# Designing a minibinder against beta-phosphoglucomutase

The target is beta-phosphoglucomutase.

Target sequence: MNTIRAIIFDLDGVICFTDQYHYQAWKEMADAEGIYFDETINGRLRGVSRMESLDIILEKASREYTQEEKEQLAARKNESYVRLLEKMSPDDLSQEVKKTLEILRQRGYKLAIGSSSKNTKKILTQIGLNGYFDAISDGTNITKSKPDPEVFLKAAEMLGEKPENCLVVEDALAGIDAAYAGDFQSAGIGDAAGHSQVTYPIQAFKDLLSICSIC

Starting binder sequence: QNLTPRARRKIRKYIRRLRRSLRRVRRELRNGEISAENALQLAALFLRYYGSVIEKVALGLDDGSDDGDDD

Folding the sequences together gives this model.
């Protein structure tokens, strides 16, 4: 086992949760197009890409859409999502996550973000973590999405740490795949805890304090 | 309790993973790669997690999966 010196967090599902804003953005798009959309249909979007999600929503449409129209709908959903992110506040950062991050910092770990999102800095600002992390690797500096390890490899590079000395924290199976492919240790919460390649399955964010102890 | 064959297979899977994780902790302790205190903390973490998922399976509850969304 290699000594952990840095922790690289996914953003969504780990630091904070943006599911409600994704749901509302899809709902706004569907309502504008006269397409029925509810929480049951939203549940089917779990684990699928943005364009696959749109195809699921369009199953209820009264007409067919061209590829160009689909791309415009996806772009419109994204614009609504970005606008809705302005509603995020420090209340979207749980006290458990906040306290755990403070303790990890006090223990001397470098802390970074590794996210597929292009909106990472905006989200962090909204929840009161502007300038908090030692490095941010996100959708603005990568060319390949998870399960490719690029986002985490670049986070480690920005920190000046080897992958073997970094712990990746993830809630998604694809994120554990990315960590494994990059030779990172990983902590998995939620669905990621069940991944066969996860190093540390955890039930809560504060369980990181048991993994990252100074002994 | 009367467990279905599917539930029994899941429980055996989780027990196997728990054993593998604890063997790794023991090996690392023996090799001096972690402290005795760290080894106890890790063992407790693995026992807590796997005990929880085994209990969920035994009660017929969802032991879960999910994929992320990109922005």
């Amino acid at each position: 086992m290699n000594t952990i010196r840095a922790i690289i967090f996914d953003l969504d599902g780990v630091i904070c949760f943006t599911d409600q804003y994704h749901y509302q953005a899809w709902k706004e798009m569907a309502d504008a197009e006269g397409i029925y959309f509810d929480e049951t249909i939203n549940g089917r979007l779990r684990g699928v890409s943005r364009m696959e999600s749109l195809d699921i929503i369009l199953e209820k449409a009264s007409r067919e859409y061209t590829q160009e129209e689909k791309e415009q709908l996806a772009a419109r959903k994204n614009e609504s999502y970005v606008r809705l992110l302005e509603k995020m506040s420090p209340d979207d950062l749980s006290q458990e996550v906040k306290k755990t991050l403070e303790i990890l910092r006090q223990r001397g770990y470098k802390l970074a973000i590794g996210s597929s999102s292009k909106n990472t800095k905006k989200i962090l600002t909204q929840i009161g973590l502007n300038g908090y992390f030692d490095a941010i690797s996100d959708g603005t500096n990568i060319t390949k999405s998870k399960p490719d390890p690029e986002v985490f490899l670049k986070a480690a590079e920005m920190l000046g740490e080897k992958p073997e000395n970094c712990l990746v924290v993830e809630d998604a199976l694809a994120g554990i795949d990315a960590a494994y492919a990059g030779d990172f240790q990983s902590a998995g919460i939620g669905d990621a805890a069940g991944h066969s390649q996860v190093t540390y399955p955890i039930q809560a964010f504060k369980d990181l304090l048991s993994i990252c102890s100074i002994c | 309790q009367n467990l279905t064959p599917r539930a029994r297979r899941k429980i055996r899977k989780y027990i196997r993973r728990l054993r593998r994780s604890l063997r790794r902790v023991r090996r690392e302790l023996r090799n001096g790669e972690i402290s005795a205190e760290n080894a106890l903390q890790l063992a407790a973490l693995f026992l807590r997690y796997y005990g929880s998922v085994i209990e969920k399976v035994a009660l017929g509850l969802d032991d879960g999966s999910d994929d992320g969304d990109d922005d």

All structures and outcomes here are model predictions, and none has been tested experimentally.

## Candidate 1

Q: In the starting binder, the first parent, Tyr50 of helix 2 rests against target Pro201, while loop residues Gly68 and Asp70 make no steady contact. Would Tyr50Val/Gly68Leu/Asp70Asn be a step backward?

A: Yes, predicted binding worsens, and the candidate cannot be placed reliably. Valine may be too short to cover the proline, although the loop substitutions could also contribute.

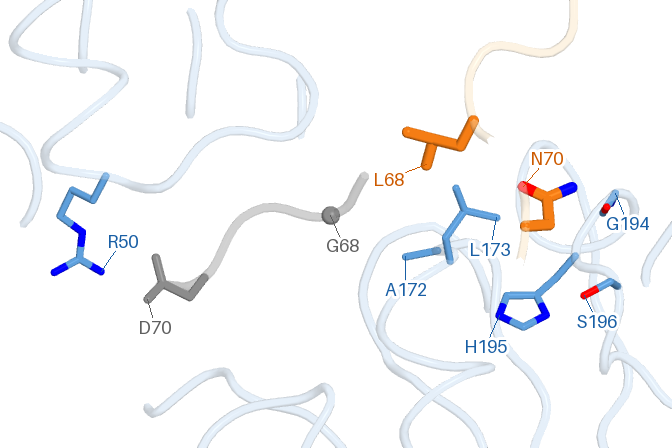
Gly68Leu/Asp70Asn overlaid on the parent's pose near target Gly194, His195 and Ser196, with old side chains gray, new ones orange and target residues blue. The close-ups each come from a single predicted structure, whose polar contacts are dashed; the text counts only contacts that most of the models share.

## Candidate 2

Q: Binder Arg48 forms a salt bridge with target Asp207; Ser35 and Glu37 have no steady partners. Weaker or stronger: the binder with Ser35Leu/Glu37Pro/Arg48His?

A: Weaker, as predicted, with an uncertain pose. A mostly neutral histidine is a poor stand-in for arginine in a salt bridge, and proline might disturb helix 2.

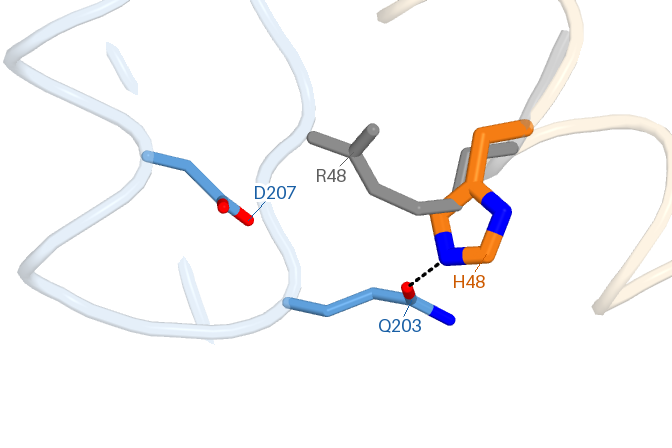
Arg48His with target Gln203 and Asp207.

## Candidate 3

Q: Binder Arg17, in helix 1, hydrogen-bonds to the backbone of target Gly194 and leans on Ser196. Binder Ser52 bonds to target Gln203, and Ile34 has no steady contact. Is Arg17Ala/Ile34Tyr/Ser52Asn expected to enhance or reduce affinity?

A: It is expected to reduce affinity greatly, and no dependable pose emerges. Alanine cannot supply arginine's hydrogen bond, one plausible cause among the three changes.

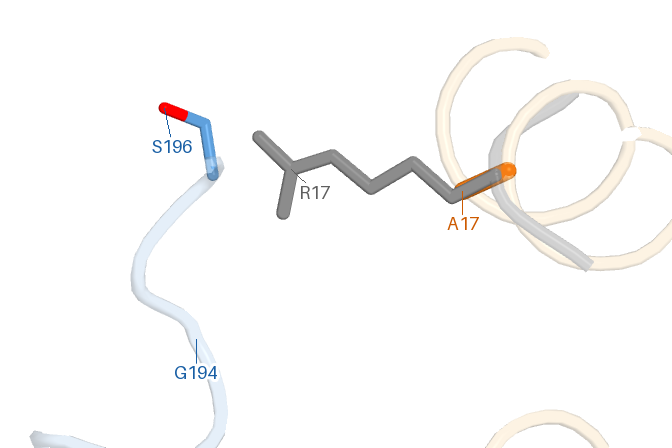
Arg17Ala overlaid on the parent's pose, with target Gly194 and Ser196.

## Candidate 4

Q: Binder Leu45, in helix 2, makes a hydrophobic contact with target Ile211. Does the Leu45His variant bind more tightly or more loosely than the parent?

A: Far more tightly, the prediction says, and it becomes the parent. His45 keeps the Ile211 contact and hydrogen-bonds to the backbone of target Pro201. The pose shifts: binder Arg48 trades its salt bridge for a hydrogen bond to target Ser210, and binder Tyr49 meets target Ile202. Histidine probably suits this spot because its ring can both lie against a nonpolar side chain and donate to a backbone carbonyl.

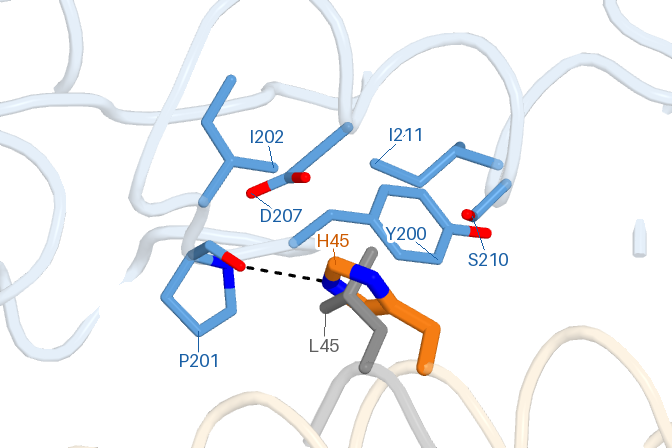
Leu45His with target Pro201, Ile202 and Ile211.

## Candidate 5

Q: Binder Arg17 bonds to target Gly194, binder Phe46 lies against target Tyr200 and Pro201, and binder Lys56 grazes target Gln203. Does Arg17Asp/Phe46Tyr/Lys56Pro give better affinity than the parent has?

A: No, predicted affinity is much poorer. Tyr46 keeps the Tyr200 contact and bonds to the backbone of target Thr199, but Asp17 and Pro56 find no steady partners. Aspartate cannot donate to a carbonyl and proline tends to break helices, so either could mask any benefit from tyrosine.

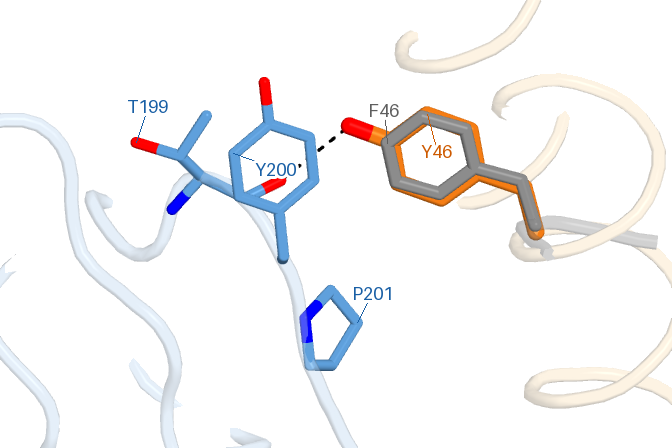
Phe46Tyr with target Thr199, Tyr200 and Pro201.

## Candidate 6

Q: Binder Arg17 holds the target's Gly194 backbone, binder Arg24 brushes target Thr199 and Tyr200, and binder Ile34 sits against target Met1. How does Arg17Asp/Arg24Tyr/Ile34Lys bind compared with the parent?

A: It is predicted to bind much more weakly. Tyr24 hydrogen-bonds to Tyr200 and binder His45 reaches target Asp207, but Asp17 is again unpartnered and Lys34 only skims Tyr200. Binder Glu28 and Glu33 also lose Met1. The losses at both sites may outweigh the gains.

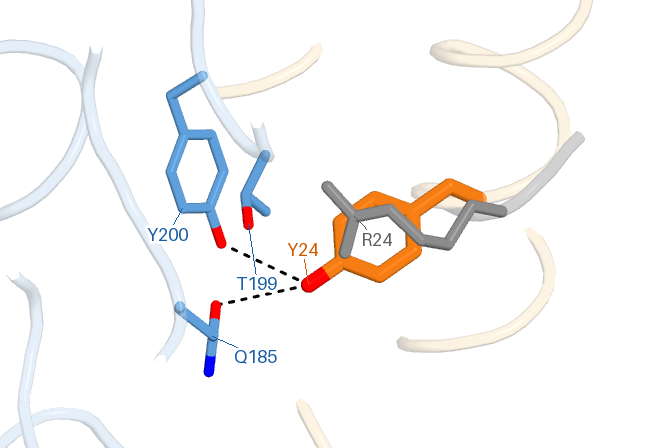
Arg24Tyr with target Gln185, Thr199 and Tyr200.

## Candidate 7

Q: Binder Arg48 now hydrogen-bonds to target Ser210. Would Arg48Tyr be a step backward?

A: No, in the prediction it is more like standing still, and the parent is kept. Tyr48 only grazes target Gln203 and Asp207, and binder Glu28 and Glu33 release target Met1. Neither the Ser210 bond nor those Met1 contacts seem essential in this pose.

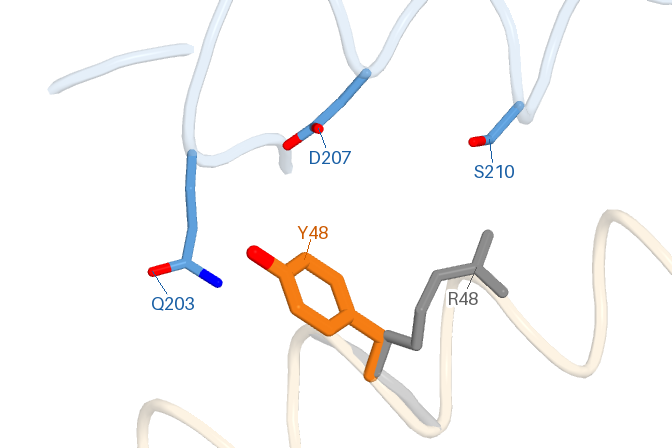
Arg48Tyr with target Gln203, Asp207 and Ser210.

## Candidate 8

Q: Binder His45 engages the target's Pro201 backbone and Ile211, binder Tyr50 covers Pro201, and binder Lys56 skims target Gln203. Weaker or stronger: the binder with His45Ser/Tyr50Trp/Lys56Arg?

A: Much weaker by prediction, with no reliable placement. Serine is probably too small to do both of histidine's jobs, and tryptophan may fit Pro201 poorly; their effects cannot be separated.

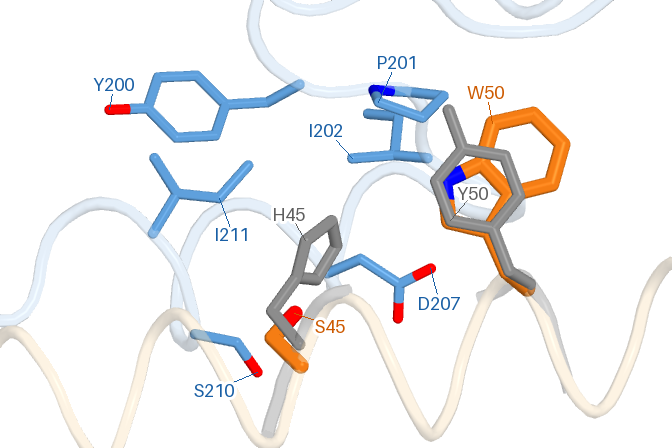
His45Ser/Tyr50Trp overlaid on the parent's pose, with target Pro201, Ile202 and Ile211.

## Candidate 9

Q: Binder Glu28 touches target Met1, binder Asn38 rests on target Ile214, and binder Ser52 hydrogen-bonds to target Gln203. Is Glu28Gln/Asn38Gln/Ser52Asp expected to enhance or reduce affinity?

A: It is expected to enhance affinity, and all three substitutions enter the parent. Gln38 bonds to the backbone of target Ser213 and contacts Cys215, perhaps thanks to its extra length. Gln28 lies lightly against target Gln185 and Tyr200, and Asp52 against Gln203. In helix 1, binder Arg20 gains a bond to the target's Ser196 backbone and Arg24 settles on target Thr199. No single substitution can claim the gain.

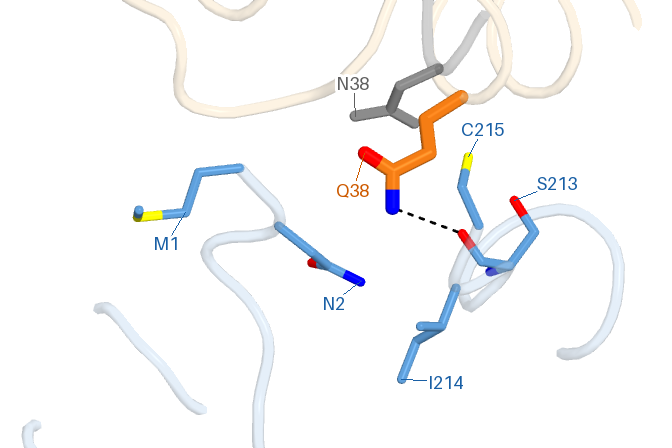
Asn38Gln with target Ser213, Ile214 and Cys215.

## Candidate 10

Q: Binder Glu33, in the loop between the helices, just brushes target Met1, Asn2 and Thr3. Does the Glu33Ser variant bind more tightly or more loosely than the parent?

A: Neither; it is predicted to bind about as well and is not carried forward. Ser33 brushes the same residues, suggesting that length and charge matter little here. Binder Gln38 loses its bond to target Ser213 at no apparent cost.

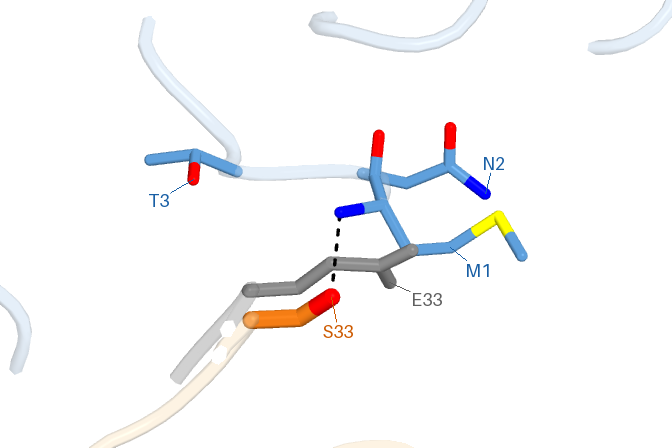
Glu33Ser with target Met1, Asn2 and Thr3.

## Candidate 11

Q: Binder Gln28 grazes target Gln185 and Tyr200, binder Gln41 bonds to target Ser213, and binder Tyr50 rests on target Pro201. Does Gln28Trp/Gln41Ser/Tyr50Asn give better affinity than the parent has?

A: No, computed affinity is far poorer. Trp28 makes only glancing contacts, Ser41 bonds to the target's Ser210 backbone instead, and Asn50 leaves Pro201. Binder Arg17 switches from target Gly194 to Ala193, while binder Arg20 and Arg24 lose their partners. Both the missing ring and the loosened helix 1 may contribute.

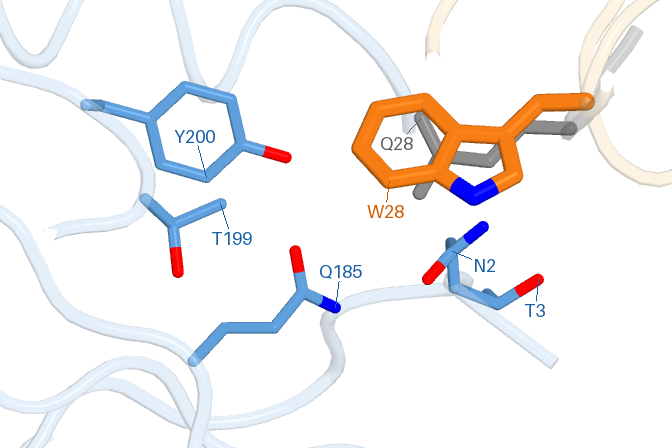
Gln28Trp with target Asn2, Gln185 and Tyr200.

## Candidate 12

Q: Binder Tyr49, in helix 2, lies across target Pro201, Ile202 and Gln203. How does Tyr49Met bind compared with the parent?

A: It is predicted to bind far more weakly, and the pose becomes uncertain. Hydrophobicity alone seems insufficient: a flexible methionine probably cannot replace tyrosine's broad, flat face against this stretch.

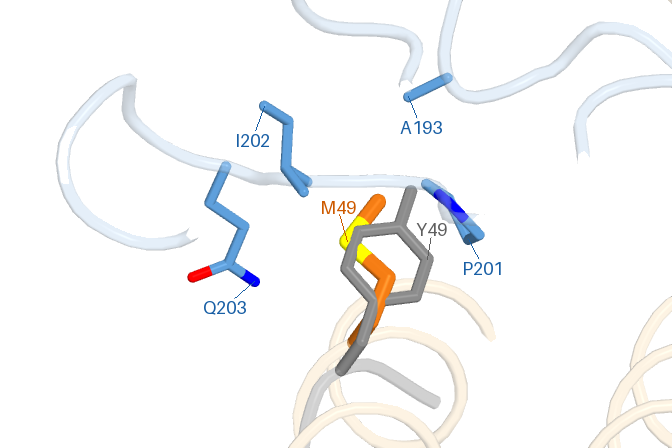
Tyr49Met with target Pro201, Ile202 and Gln203.

## Candidate 13

Q: Binder Arg17 and Arg24 bond to the backbones of target Gly194 and Thr199, respectively, and binder Asp70 skims target Ser196. Would Arg17Gln/Arg24Ser/Asp70Thr be a step backward?

A: Yes, predicted binding worsens sharply. None of the new residues makes steady contact. The pose shifts, with binder Lys56 bonding to target Gln203 and binder Gln38 releasing target Ser213. The shorter side chains may leave helix 1 poorly tethered.

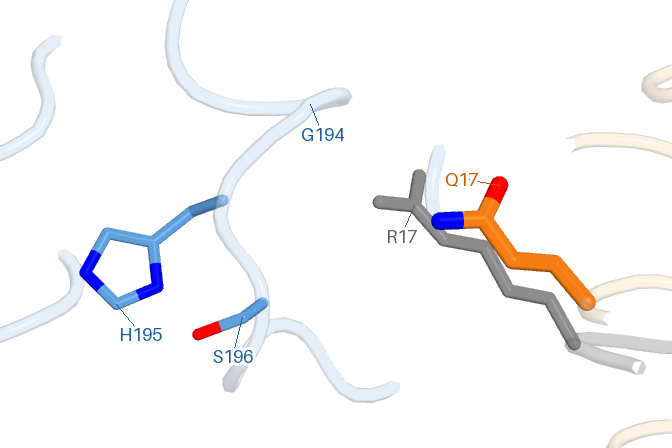
Arg17Gln with target Gly194, His195 and Ser196.

## Candidate 14

Q: Binder Gln38 engages target Ser213 and Cys215, binder Tyr49 spans target Pro201 to Gln203, and binder Lys56 grazes Gln203. Weaker or stronger: the binder with Gln38Met/Tyr49Trp/Lys56Arg?

A: Far weaker, according to the prediction. Trp49 keeps tyrosine's contacts and adds target Ala193, Arg56 still grazes Gln203, and Met38 only skims target Ile211 and Ser213. Since Candidate 10 tolerates losing the Ser213 bond, the contacts do not readily explain so large a drop.

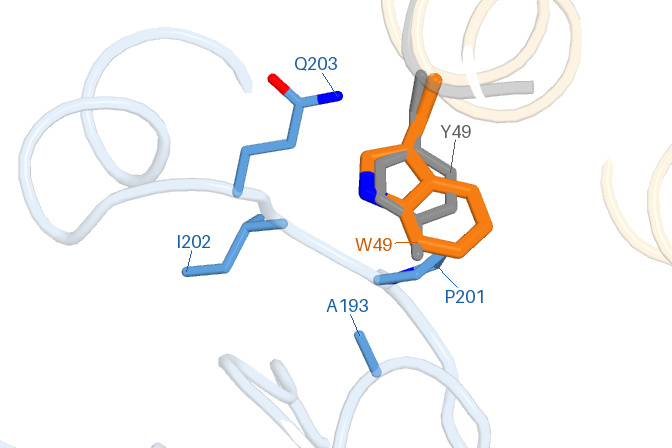
Tyr49Trp with target Ala193, Pro201, Ile202 and Gln203.

## Candidate 15

Q: Binder Ser21 brushes target Thr199, while binder Tyr49 and Tyr50 both lie against target Pro201. Is Ser21Arg/Tyr49Gln/Tyr50Phe expected to enhance or reduce affinity?

A: It is expected to reduce affinity severely, with no trustworthy pose. Losing the ring at position 49 could be enough, as in Candidate 12, so phenylalanine at 50 cannot be judged separately.

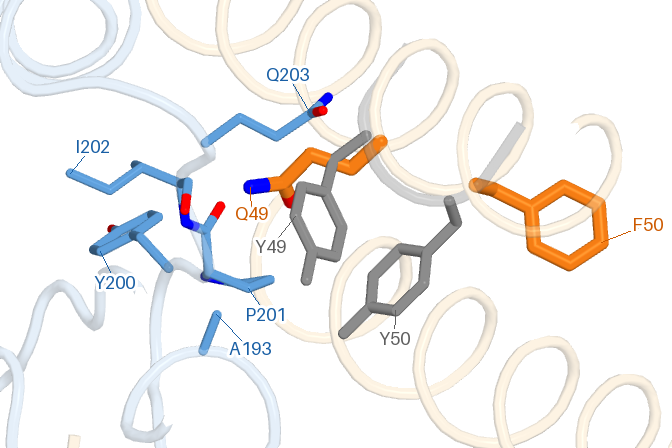
Tyr49Gln/Tyr50Phe overlaid on the parent's pose, with target Tyr200, Pro201, Ile202 and Gln203.

## Candidate 16

Q: Binder Tyr50 rests against target Pro201. Does the Tyr50Arg variant bind more tightly or more loosely than the parent?

A: Far more loosely, as modelled, and its placement is unreliable. Aromatic rings stack well on proline, and a flexible, charged arginine probably cannot reproduce that fit.

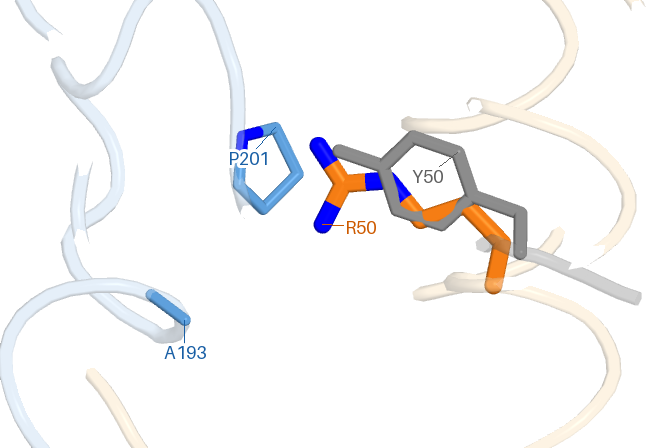
Tyr50Arg with target Ala193 and Pro201.

## Candidate 17

Q: Binder Arg24 touches target Thr199 and bonds to its backbone, binder Ser35 grazes target Cys215, and binder Ala43 has no steady contact. Does Arg24Leu/Ser35Pro/Ala43Val give better affinity than the parent has?

A: Yes, predicted affinity is better, and this becomes the parent. Leu24 only brushes target Thr199 and Tyr200, Pro35 skims target Ile214, and Val43 still has no partner. Elsewhere, binder Gln28 bonds to target Gln185 and Tyr200 and binder Glu33 meets target Asn2, although binder Gln38 releases Ser213. The benefit may be indirect, perhaps through a stiffer loop or better-seated helices, and none of the substitutions is tested alone.

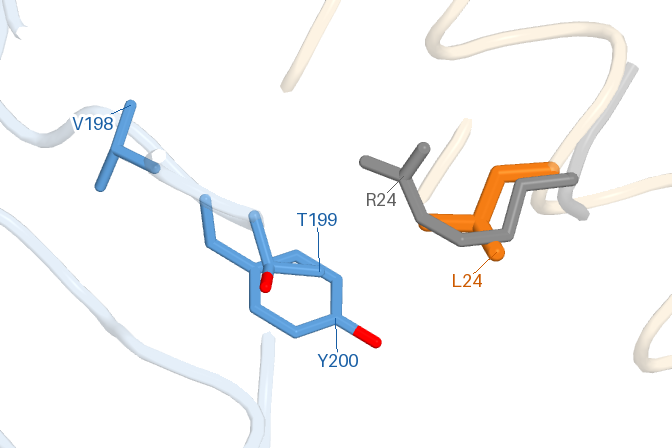
Arg24Leu with target Val198, Thr199 and Tyr200.

## Candidate 18

Q: Binder Leu24 brushes target Thr199 and Tyr200, binder Phe46 lies on Tyr200, and binder Asp52 now bonds to target Gln203. How does Leu24Phe/Phe46Glu/Asp52Ser bind compared with the parent?

A: It is predicted to bind much more weakly, without a dependable pose. Putting a charge where aromatic rings meet is the likeliest cause, since earlier parents tolerate Ser52, though Phe24 may also interfere.

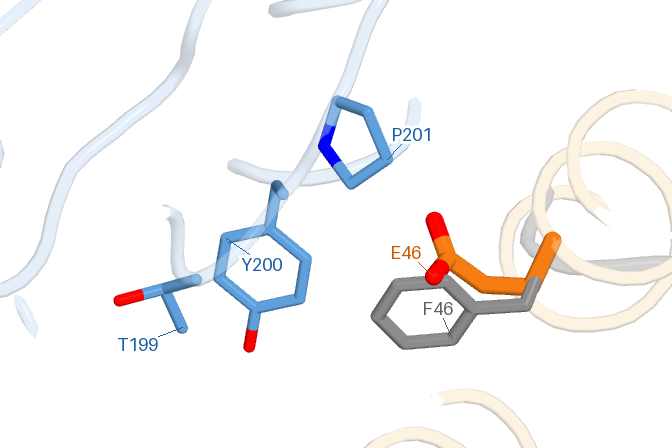
Phe46Glu with target Thr199, Tyr200 and Pro201.

## The final design

The best design is Candidate 17, which carries Arg24Leu/Glu28Gln/Ser35Pro/Asn38Gln/Ala43Val/Leu45His/Ser52Asp. It is predicted to bind far better than the starting binder, with a confidently modelled interface.

Final sequence: QNLTPRARRKIRKYIRRLRRSLRLVRRQLRNGEIPAEQALQLVAHFLRYYGDVIEKVALGLDDGSDDGDDD

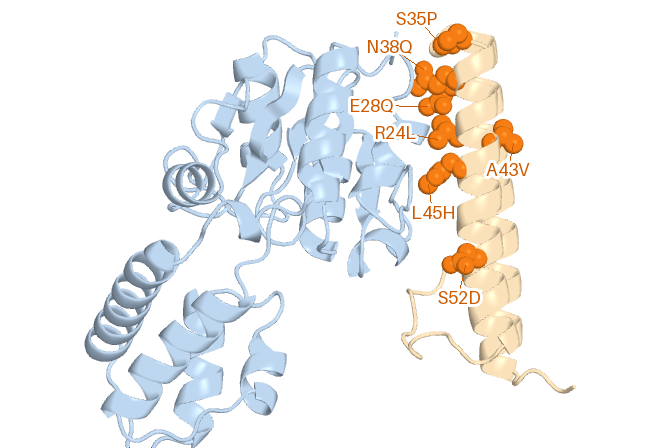
The final complex, with the target pale blue, the binder pale orange and side chains that differ from the start shown as orange spheres.

## What this target wants from a binder

The predictions favor a helix that covers target Tyr200 to Gln203 with rings. Binder His45, the only substitution shown to help by itself, bonds to the target's Pro201 backbone. Binder Tyr49 and Tyr50 cover Pro201, while binder Phe46 and Leu42 give target Tyr200 aromatic and nonpolar partners.

Around this core, the favored side chains form hydrogen bonds. Binder Arg17 and Arg20 reach the backbones of target Gly194 and Ser196, and binder Gln28 links target Gln185 and Tyr200. Binder Gln38, Gln41 and Asp52 bond to the target's Ile211 backbone, Ser213 and Gln203, respectively. Binder positions 33 and 48 appear more tolerant.

The predictions argue most clearly against replacing Tyr49 or Tyr50 with flexible, nonaromatic side chains. Shortening Arg17 or putting a charge at 46 also looks costly, though both are seen only alongside other substitutions. A new contact is no guarantee, since several candidates gain one and still lose predicted affinity.